Engineer: This site is a sheet of aromatic side chains bordered by charged loops, so a binder must cover greasy rings without stranding polar groups. It belongs to the ACT-like domain of mitochondrial threonine dehydratase from Saccharomyces cerevisiae.

The target is: VFMLVTLPDVPGAFKKMQKIIHPRSVTEFSYRYNEHRHESSSEVPKAYIYTSFSVVDREKEIKQVMQQLNALGFEAVDISD

The starting antibody Fv is: VH: EVQLVQSGAEVKKPGSSVKVSCKASGGTSKRDEMSWVRQAPGQGLEWMGVIIPVVGAADYAQKFQGRVTITADESTSTAYMELSSLRSEDTAVYYCARIVILERAFVYAYWGQGTLVTVSS VL: NFMLTQPHSVSESPGKTVTISCTRSSGSIEDDPVQWYQQRPGSAPTTVIYRDDKRPSGVPDRFSGSIDSSSNSASLTISGLKTEDEADYYCQSIDKNRGIHVFGGGTKLTVL

Backbone model:
């Protein structure tokens, strides 16, 4: 599973994301922050996390991970090809 | 194979705007980002901005903040760059490029053919 | 923000070896992967090195990349130089903490 997770650049956000993915094996991990976004009223620095991790039941586990991330206010998109 | 085809050359007057299109063909990936880079005559490559199409998040070089807008239409696999308040120093070849993640590096793997925009009185 | 500084031009004879430097102005060159692009006159750039020292498929093995932490620089080395290597070369990196894409100023390689 390959996922793009958008996190706010605030203390503890990255660790919270890791706890939701754990104990799954992370096979790819790339990220970048941005200091500036396209102008909007919600302009807060963001981190864009491109991650892949191993799953056993793809449909169930993707849904669970995305629901847990969304519950924290983290945007999650399935970018698997 | 991925190909990026840009709109044709344009001649513009100072103070006007230009919108350059970039259509991807040969397959798309939700993981890819689309970047815009320009090159003034005889000059180097200058980054303008980038978009992450799946989330619609764009970011711009500080120099262009307020004058550039980058958008994407996933249904047509087309990205757009619009530059406003044109000046003669905006005369350049404008490239779109598709950024691919290779081994944790963000790589400008595919480039459009370039679009010459000439700004003259 | 950091800058990437390259020599404006270099020249060398066919069959010889040339090295093009790319010096990072702040922060460590090791922090963000460095790419190298070749641009022939009238053409769009193409990738010759990614992630410091990797060659894309189809790029001859006479192209190599390296990182030197002590000088805070990356280098592109072209051995067995051919006239077809005459082009502009750009290093590039991304400041991952700011999301800023940085290109070096470019180096014009002349093969005499």
């Amino acid at each position: 599973v390959f996922m793009l997770v958008t996190l706010p650049d605030v203390p503890g956000a990255f660790k919270k994301m890791q706890k939701i993915i754990h104990p799954r094996s992370v096979t790819e991990f790339s990220y970048r922050y941005n200091e500036h976004r396209h102008e909007s009223s919600s302009e807060v620095p963001k981190a864009y996390i491109y991650t892949s991790f191993s799953v056993v039941d793809r449909e169930k586990e993707i849904k669970q991970v995305m629901q847990q991330l969304n519950a924290l206010g983290f945007e999650a998109v399935d970018i698997s090809d | 194979e991925v190909q990026l085809v840009q709109s044709g050359a344009e001649v513009k007057k100072p103070g006007s705007s230009v919108k350059v299109s970039c259509k991807a063909s040969g397959g798309t990936s939700k993981r890819d980002e689309m970047s815009w880079v320009r090159q003034a005559p005889g000059q180097g490559l200058e980054w303008m901005g980038v978009i992450i199409p799946v989330v619609g998040a764009a970011d711009y070089a500080q120099k262009f903040q307020g004058r550039v807008t980058i958008t994407a239409d996933e249904s047509t696999s087309t990205a757009y760059m619009e530059l406003s308040s044109l000046r003669s120093e905006d005369t350049a070849v404008y490239y779109c490029a598709r950024i691919v993640i290779l081994e944790r590096a963000f790589v400008y793997a595919y480039w459009g053919q370039g679009t010459l925009v000439t700004v003259s009185s | 923000n950091f800058m990437l500084t390259q020599p404006h031009s270099v020249s060398e004879s066919p069959g010889k070896t040339v090295t093009i430097s790319c010096t990072r102005s702040s922060g460590s060159i090791e922090d963000d992967p460095v790419q190298w692009y070749q641009q022939r006159p009238g053409s769009a750039p193409t990738t010759v090195i990614y992630r410091d020292d990797k060659r894309p498929s189809g790029v001859p093995d006479r192209f190599s990349g390296s990182i030197d932490s002590s000088s805070n620089s990356a280098s592109l080395t072209i051995s067995g130089l051919k006239t077809e290597d005459e082009a502009d070369y750009y290093c590039q990196s991304i400041d991952k903490n700011r999301g800023i894409h940085v290109f070096g100023g470019g180096t014009k390689l002349t093969v005499l």

Analyst: Every structure here, and every verdict on binding, is computed rather than measured. Numbering runs sequentially along each chain.

Engineer: The first step puts valine in place of VH Ile101, which touches target Tyr50, and threonine in place of VH Ala105, which has no steady contact. Does predicted affinity rise or fall?

Analyst: It rises greatly, making this the current lead. The binder shifts: Val101 meets target Phe29, Thr105 grazes target Tyr31, and VH Glu33 trades its salt bridge with target Arg32 for contact with target Tyr33. Together, the mutations may seat it better on the rings.

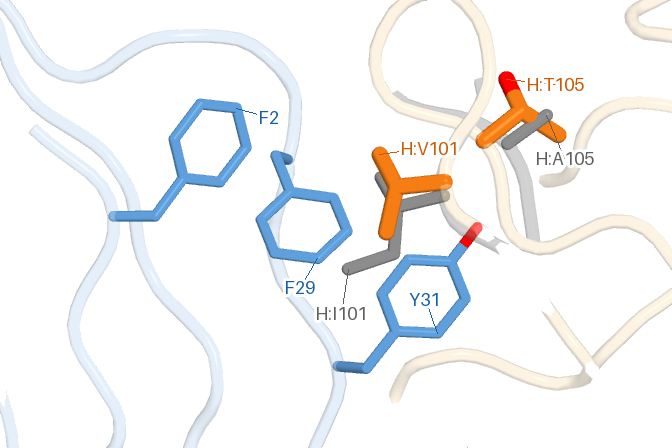
VH Val101 and Thr105 (orange) with the overlaid old side chains (gray), near target Phe2, Phe29 and Tyr31 (blue). In every panel, a dashed line is a polar contact in that particular model; the discussion ignores those that don't recur across predictions.

Engineer: Next comes leucine in place of VH Glu33, which hydrogen-bonds to target Tyr33 and Tyr50, with aspartate in place of both VL Pro33, without steady contact, and VL Asn97, which grazes target Arg32. Weaker or stronger?

Analyst: Slightly stronger in the prediction, and all three carry forward. Leu33 lies against both tyrosines, while the aspartates only brush the target. Removing a charge from between the rings may help.

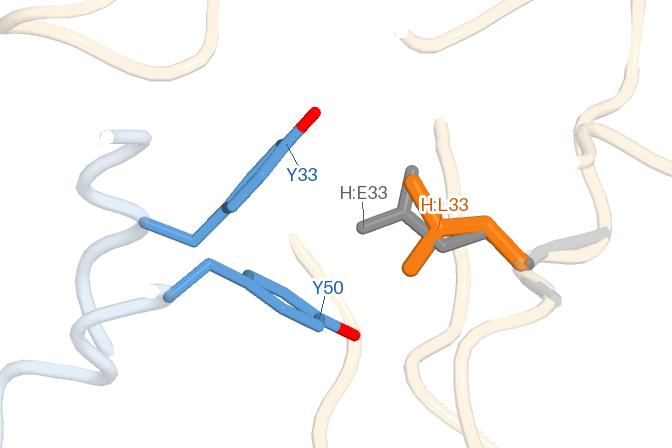
VH Leu33 with target Tyr33 and Tyr50.

Engineer: Is binding gained or reduced with aspartate in place of VH Ile52 and glutamate in place of VL Lys96? The isoleucine touches target Tyr33, Tyr48 and Tyr50; the lysine, target Glu28, Tyr31 and Arg32.

Analyst: Predicted binding is sharply reduced, with no reliable placement. Acids probably suit neither the tyrosine cluster nor the neighbourhood of target Glu28.

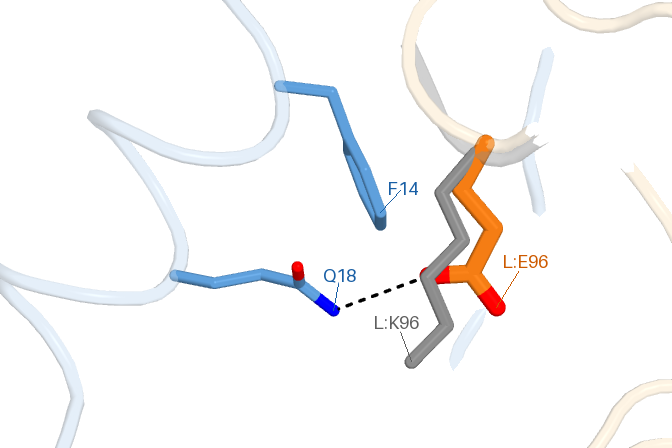
VL Glu96, with the old binder overlaid on the new pose, and target Phe14 and Gln18.

Engineer: Take methionine in place of VH Leu33, isoleucine in place of VH Val55 and isoleucine in place of VH Phe106. On the target, the leucine covers Tyr33 and Tyr50, the valine Leu4 and Tyr48, and the phenylalanine Phe29, Tyr31 and Tyr50. Is that neutral?

Analyst: No, it's predicted to be very detrimental. Ile55 keeps its partners, Met33 trades target Tyr33 for Tyr31, and Ile106 retains only target Phe29. Losing the broad ring is a plausible cause.

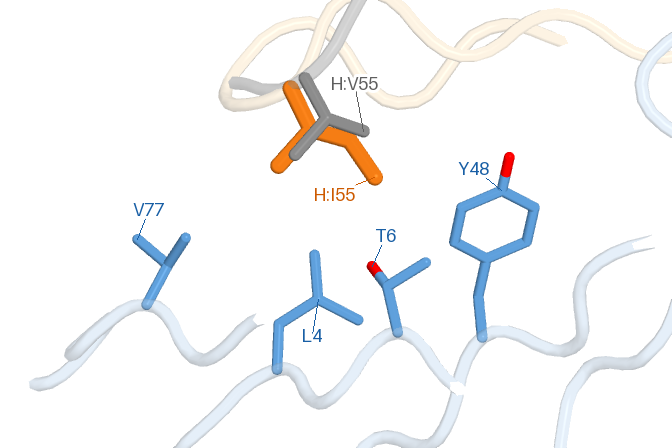
VH Ile55 with target Leu4, Thr6, Tyr48 and Val77.

Engineer: Does affinity rise or fall with alanine in place of VH Met34, which lacks steady contact, and isoleucine in place of VH Val54, which brushes target Leu4 and Val77?

Analyst: Computed affinity probably falls, so neither is kept. Ile54 rests on target Leu4, but VL Arg51 loses its salt bridge to target Glu28. The methionine may support its loop from within.

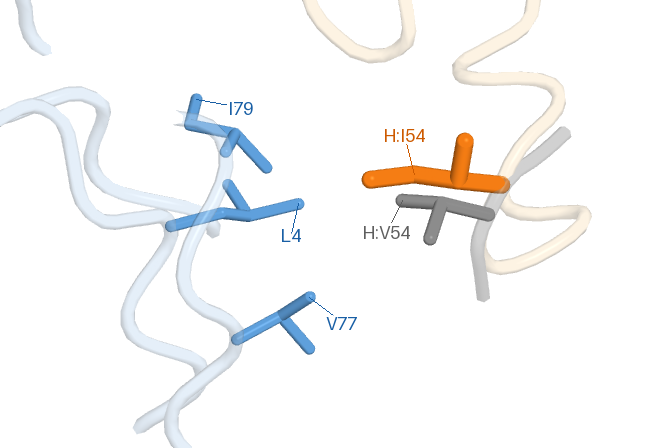
VH Ile54 with target Leu4, Val77 and Ile79.

Engineer: Weaker or stronger: tyrosine in place of VH Arg31 and tryptophan in place of VH Ile52? The arginine touches target Phe2 and bonds to the backbone of target Ile79 and Ser80; the isoleucine sits among the tyrosines.

Analyst: Much weaker, as modelled, and no dependable pose emerges. Tryptophan may crowd the cluster, and tyrosine is unlikely to reproduce arginine's bonds.

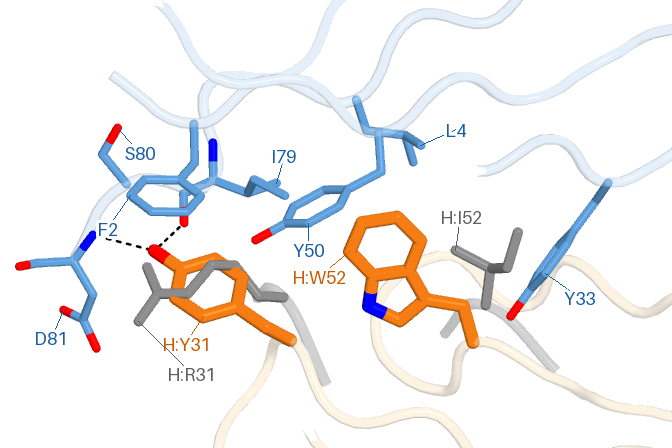
VH Tyr31 and Trp52 with target Phe2, Tyr33, Tyr50 and Ile79.

Engineer: Now it's tyrosine in place of VH Leu33 and tryptophan in place of VL His101. Both old residues touch target Tyr33, the histidine with a hydrogen bond. Is binding gained or reduced?

Analyst: Greatly reduced, by prediction, with the pose left uncertain. There may be too little room for larger rings around that tyrosine.

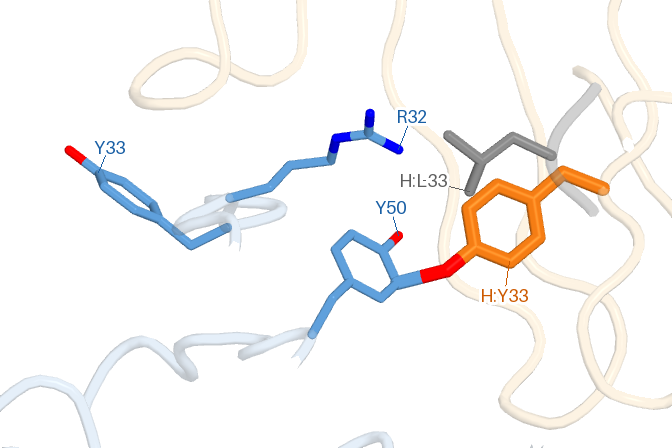
VH Tyr33 with target Arg32, Tyr33 and Tyr50.

Engineer: Consider isoleucine in place of VH Lys30, valine in place of VH Leu33 and phenylalanine in place of VH Ala57. On the target, the lysine contacts Ile79 and Asp81, the leucine Tyr33 and Tyr50, and the alanine Tyr48. Is this step neutral?

Analyst: No, it's expected to be highly detrimental. Without a trustworthy pose the reason is conjecture: valine may fall short, or phenylalanine may collide.

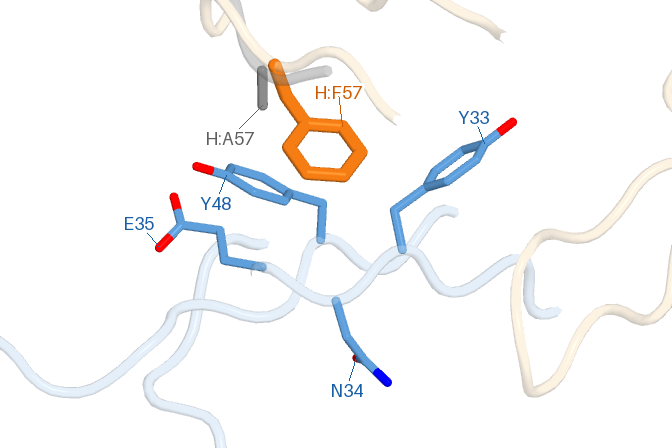
VH Phe57 with target Tyr33, Asn34, Glu35 and Tyr48.

Engineer: What happens to affinity with histidine in place of VH Asp59, isoleucine in place of VL Lys96 and tyrosine in place of VL Gly99? The aspartate contacts target Tyr33 and Asn34; both VL residues pair backbones with target Arg32.

Analyst: Predicted affinity drops steeply, and the binder finds no convincing position. Replacing the flexible glycine could disrupt that backbone pairing, though the other mutations may contribute.

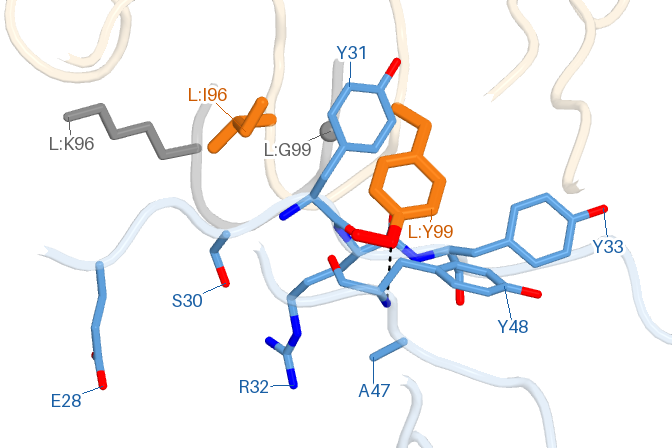
VL Tyr99 and Ile96 with target Glu28, Tyr31, Arg32 and Tyr33.

Engineer: Weaker or stronger: tryptophan in place of VH Leu33 and valine in place of VH Phe106, where both old residues touch target Tyr50 and neighbouring rings?

Analyst: Far weaker, computationally. The pose moves, Trp33 reaches target Phe29, Tyr31 and Tyr50, and Val106 keeps only target Phe29. VH Val50 and Ile52 leave target Tyr33, suggesting that a ring at one position cannot replace a ring at the other.

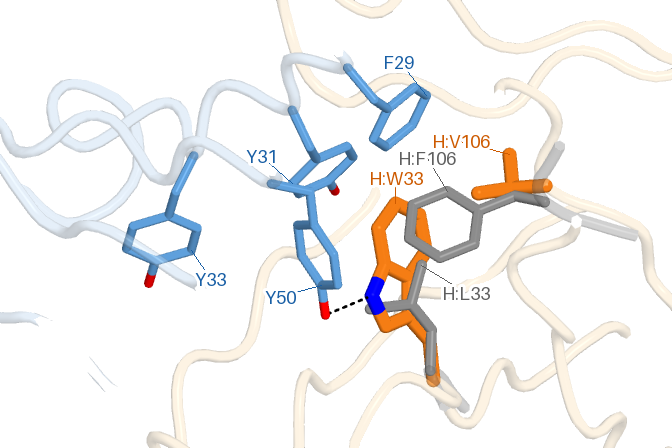
VH Trp33 and Val106 with target Phe29, Tyr31, Tyr33 and Tyr50.

Engineer: Is binding gained or reduced with phenylalanine in place of VH Ile52, isoleucine in place of VL Lys96 and glutamate in place of VL Asp97? Ile52 contacts the tyrosine cluster, Lys96 bonds to the target's backbone, and Asp97 skims target Arg32.

Analyst: Modelled binding is heavily reduced, with no credible pose. Crowding the cluster or losing lysine's bond to target Glu28 could be responsible.

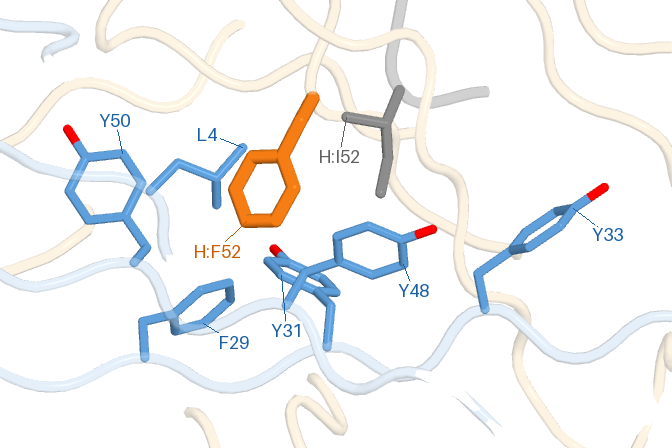
VH Phe52 with target Tyr33, Tyr48 and Tyr50.

Engineer: Is it neutral to put tyrosine in place of VH Arg31 and methionine in place of both VH Ile52 and Val101? They rest, respectively, on target Phe2 and Ile79, the tyrosine cluster, and target Phe29.

Analyst: No, it's predicted to do great harm. Both methionines add partners, but the new tyrosine lacks arginine's bonds to the target backbone, and VH Lys30 leaves target Ile79. The extra packing apparently fails to compensate.

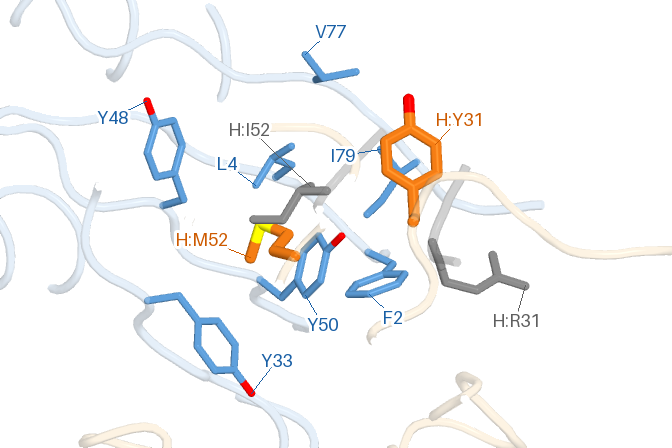
VH Tyr31 and Met52 with target Leu4, Tyr48, Tyr50 and Ile79.

Engineer: Does the binder gain or lose affinity with leucine in place of VH Pro53, which has no steady contact, and isoleucine in place of VH Val54, which skims target Leu4 and Val77?

Analyst: It gains predicted affinity and becomes the current lead. Leu53 makes no lasting contact and Ile54 only light ones, but VH Ala58 and Tyr60 now engage target His36, while VH Asp59 loses its bond to target Asn34. Replacing proline may let the loop resettle, though neither mutation appears alone.

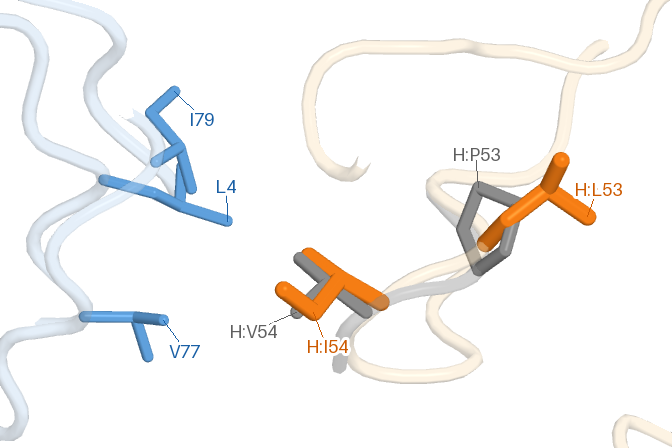
VH Leu53 and Ile54 with target Leu4, Val77 and Ile79.

Engineer: Weaker or stronger: methionine in place of VH Phe106, now spanning target Phe29, Tyr31, Tyr33 and Tyr50, and serine in place of VL Gly99, backbone-paired with target Arg32?

Analyst: Much weaker in the model. Both positions keep their partners, so their contacts don't explain it. Farther off, VH Lys30 loses its packing and VH Arg31 its hydrogen bond with target Ile79, which may matter.

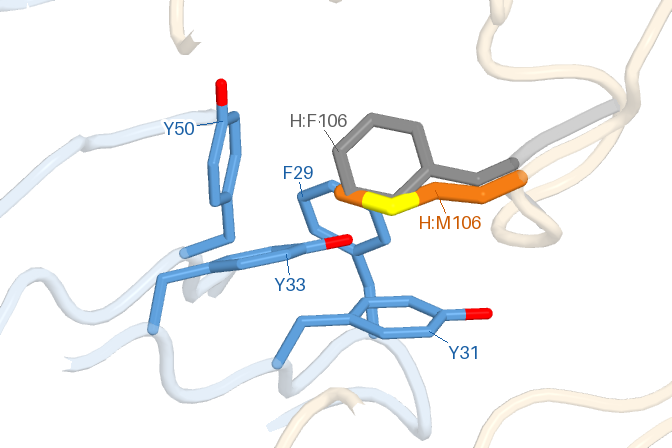
VH Met106 with target Phe29, Tyr31, Tyr33 and Tyr50.

Engineer: Is binding gained or reduced with methionine in place of VH Val101, which touches target Phe29, and serine again in place of VL Gly99, beside target Arg32?

Analyst: Computed binding is severely reduced. The binder shifts, Met101 merely grazes target Tyr50, and Ser99 loses the backbone pairing. VH Leu33, Val50 and Ile52 all leave target Tyr33, so the larger side chains may displace the central packing.

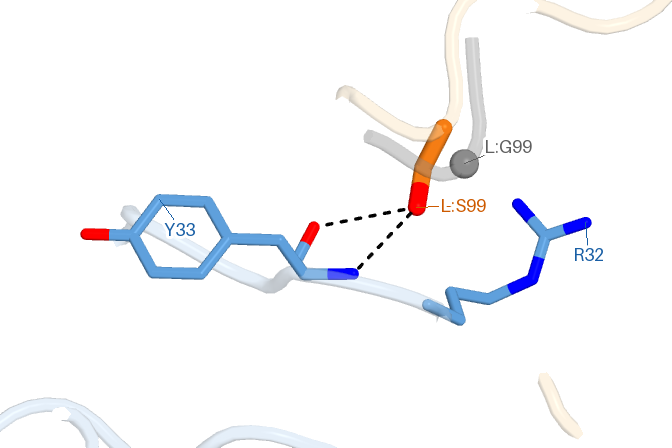
VL Ser99 with target Arg32 and Tyr33.

Engineer: Take alanine in place of VH Met34, isoleucine in place of VH Val101 and serine in place of VL Asp95. Only the valine has a steady partner, target Phe29. Is that neutral?

Analyst: No, it's predicted to be detrimental. Ile101 adds target Phe2, but VH Arg31 loses that ring and its bond to target Ile79. The two may compete for space, or the other mutations may loosen their loops.

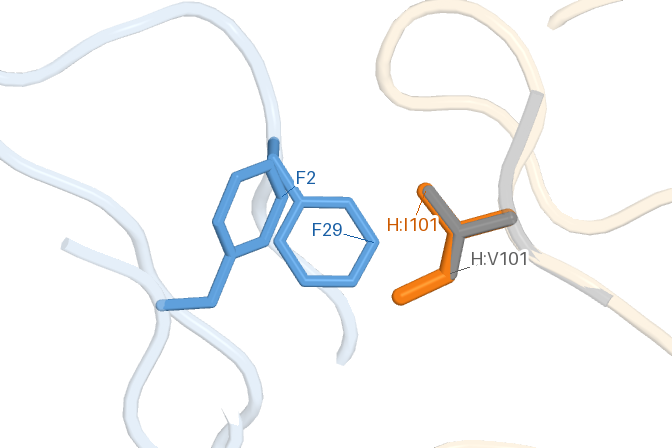
VH Ile101 with target Phe2 and Phe29.

Engineer: Which design comes out best, and what does this target want?

Analyst: The current lead, predicted to bind far better than the start. It carries VH Leu33, Leu53, Ile54, Val101 and Thr105, with VL Asp33 and Asp97.

Its sequence is: VH: EVQLVQSGAEVKKPGSSVKVSCKASGGTSKRDLMSWVRQAPGQGLEWMGVIILIVGAADYAQKFQGRVTITADESTSTAYMELSSLRSEDTAVYYCARIVVLERTFVYAYWGQGTLVTVSS VL: NFMLTQPHSVSESPGKTVTISCTRSSGSIEDDDVQWYQQRPGSAPTTVIYRDDKRPSGVPDRFSGSIDSSSNSASLTISGLKTEDEADYYCQSIDKDRGIHVFGGGTKLTVL

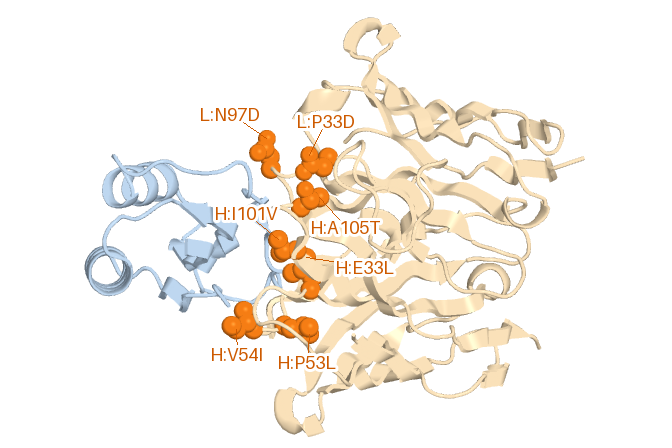
The final complex, with the target pale blue, the binder pale orange and the changed side chains as orange spheres.

Analyst: The predictions favor medium aliphatic side chains at VH 33 and 52 against the target's tyrosines, compact VH Val101 on target Phe29, and VH Phe106 spanning the rings. Around that core, they favor polar anchors: VH Arg31 at target Ile79 and Asp81, VL His101 at target Tyr33, and VL Lys96 and Gly99 along the target's backbone, plus a VH loop that reaches target His36. Because the mutations come in groups, each preference is an inference. The predictions argue against charge or bulky rings at VH 33 and 52, removing the ring at VH 106, enlarging VL Gly99, and trading polar anchors for extra hydrophobic surface.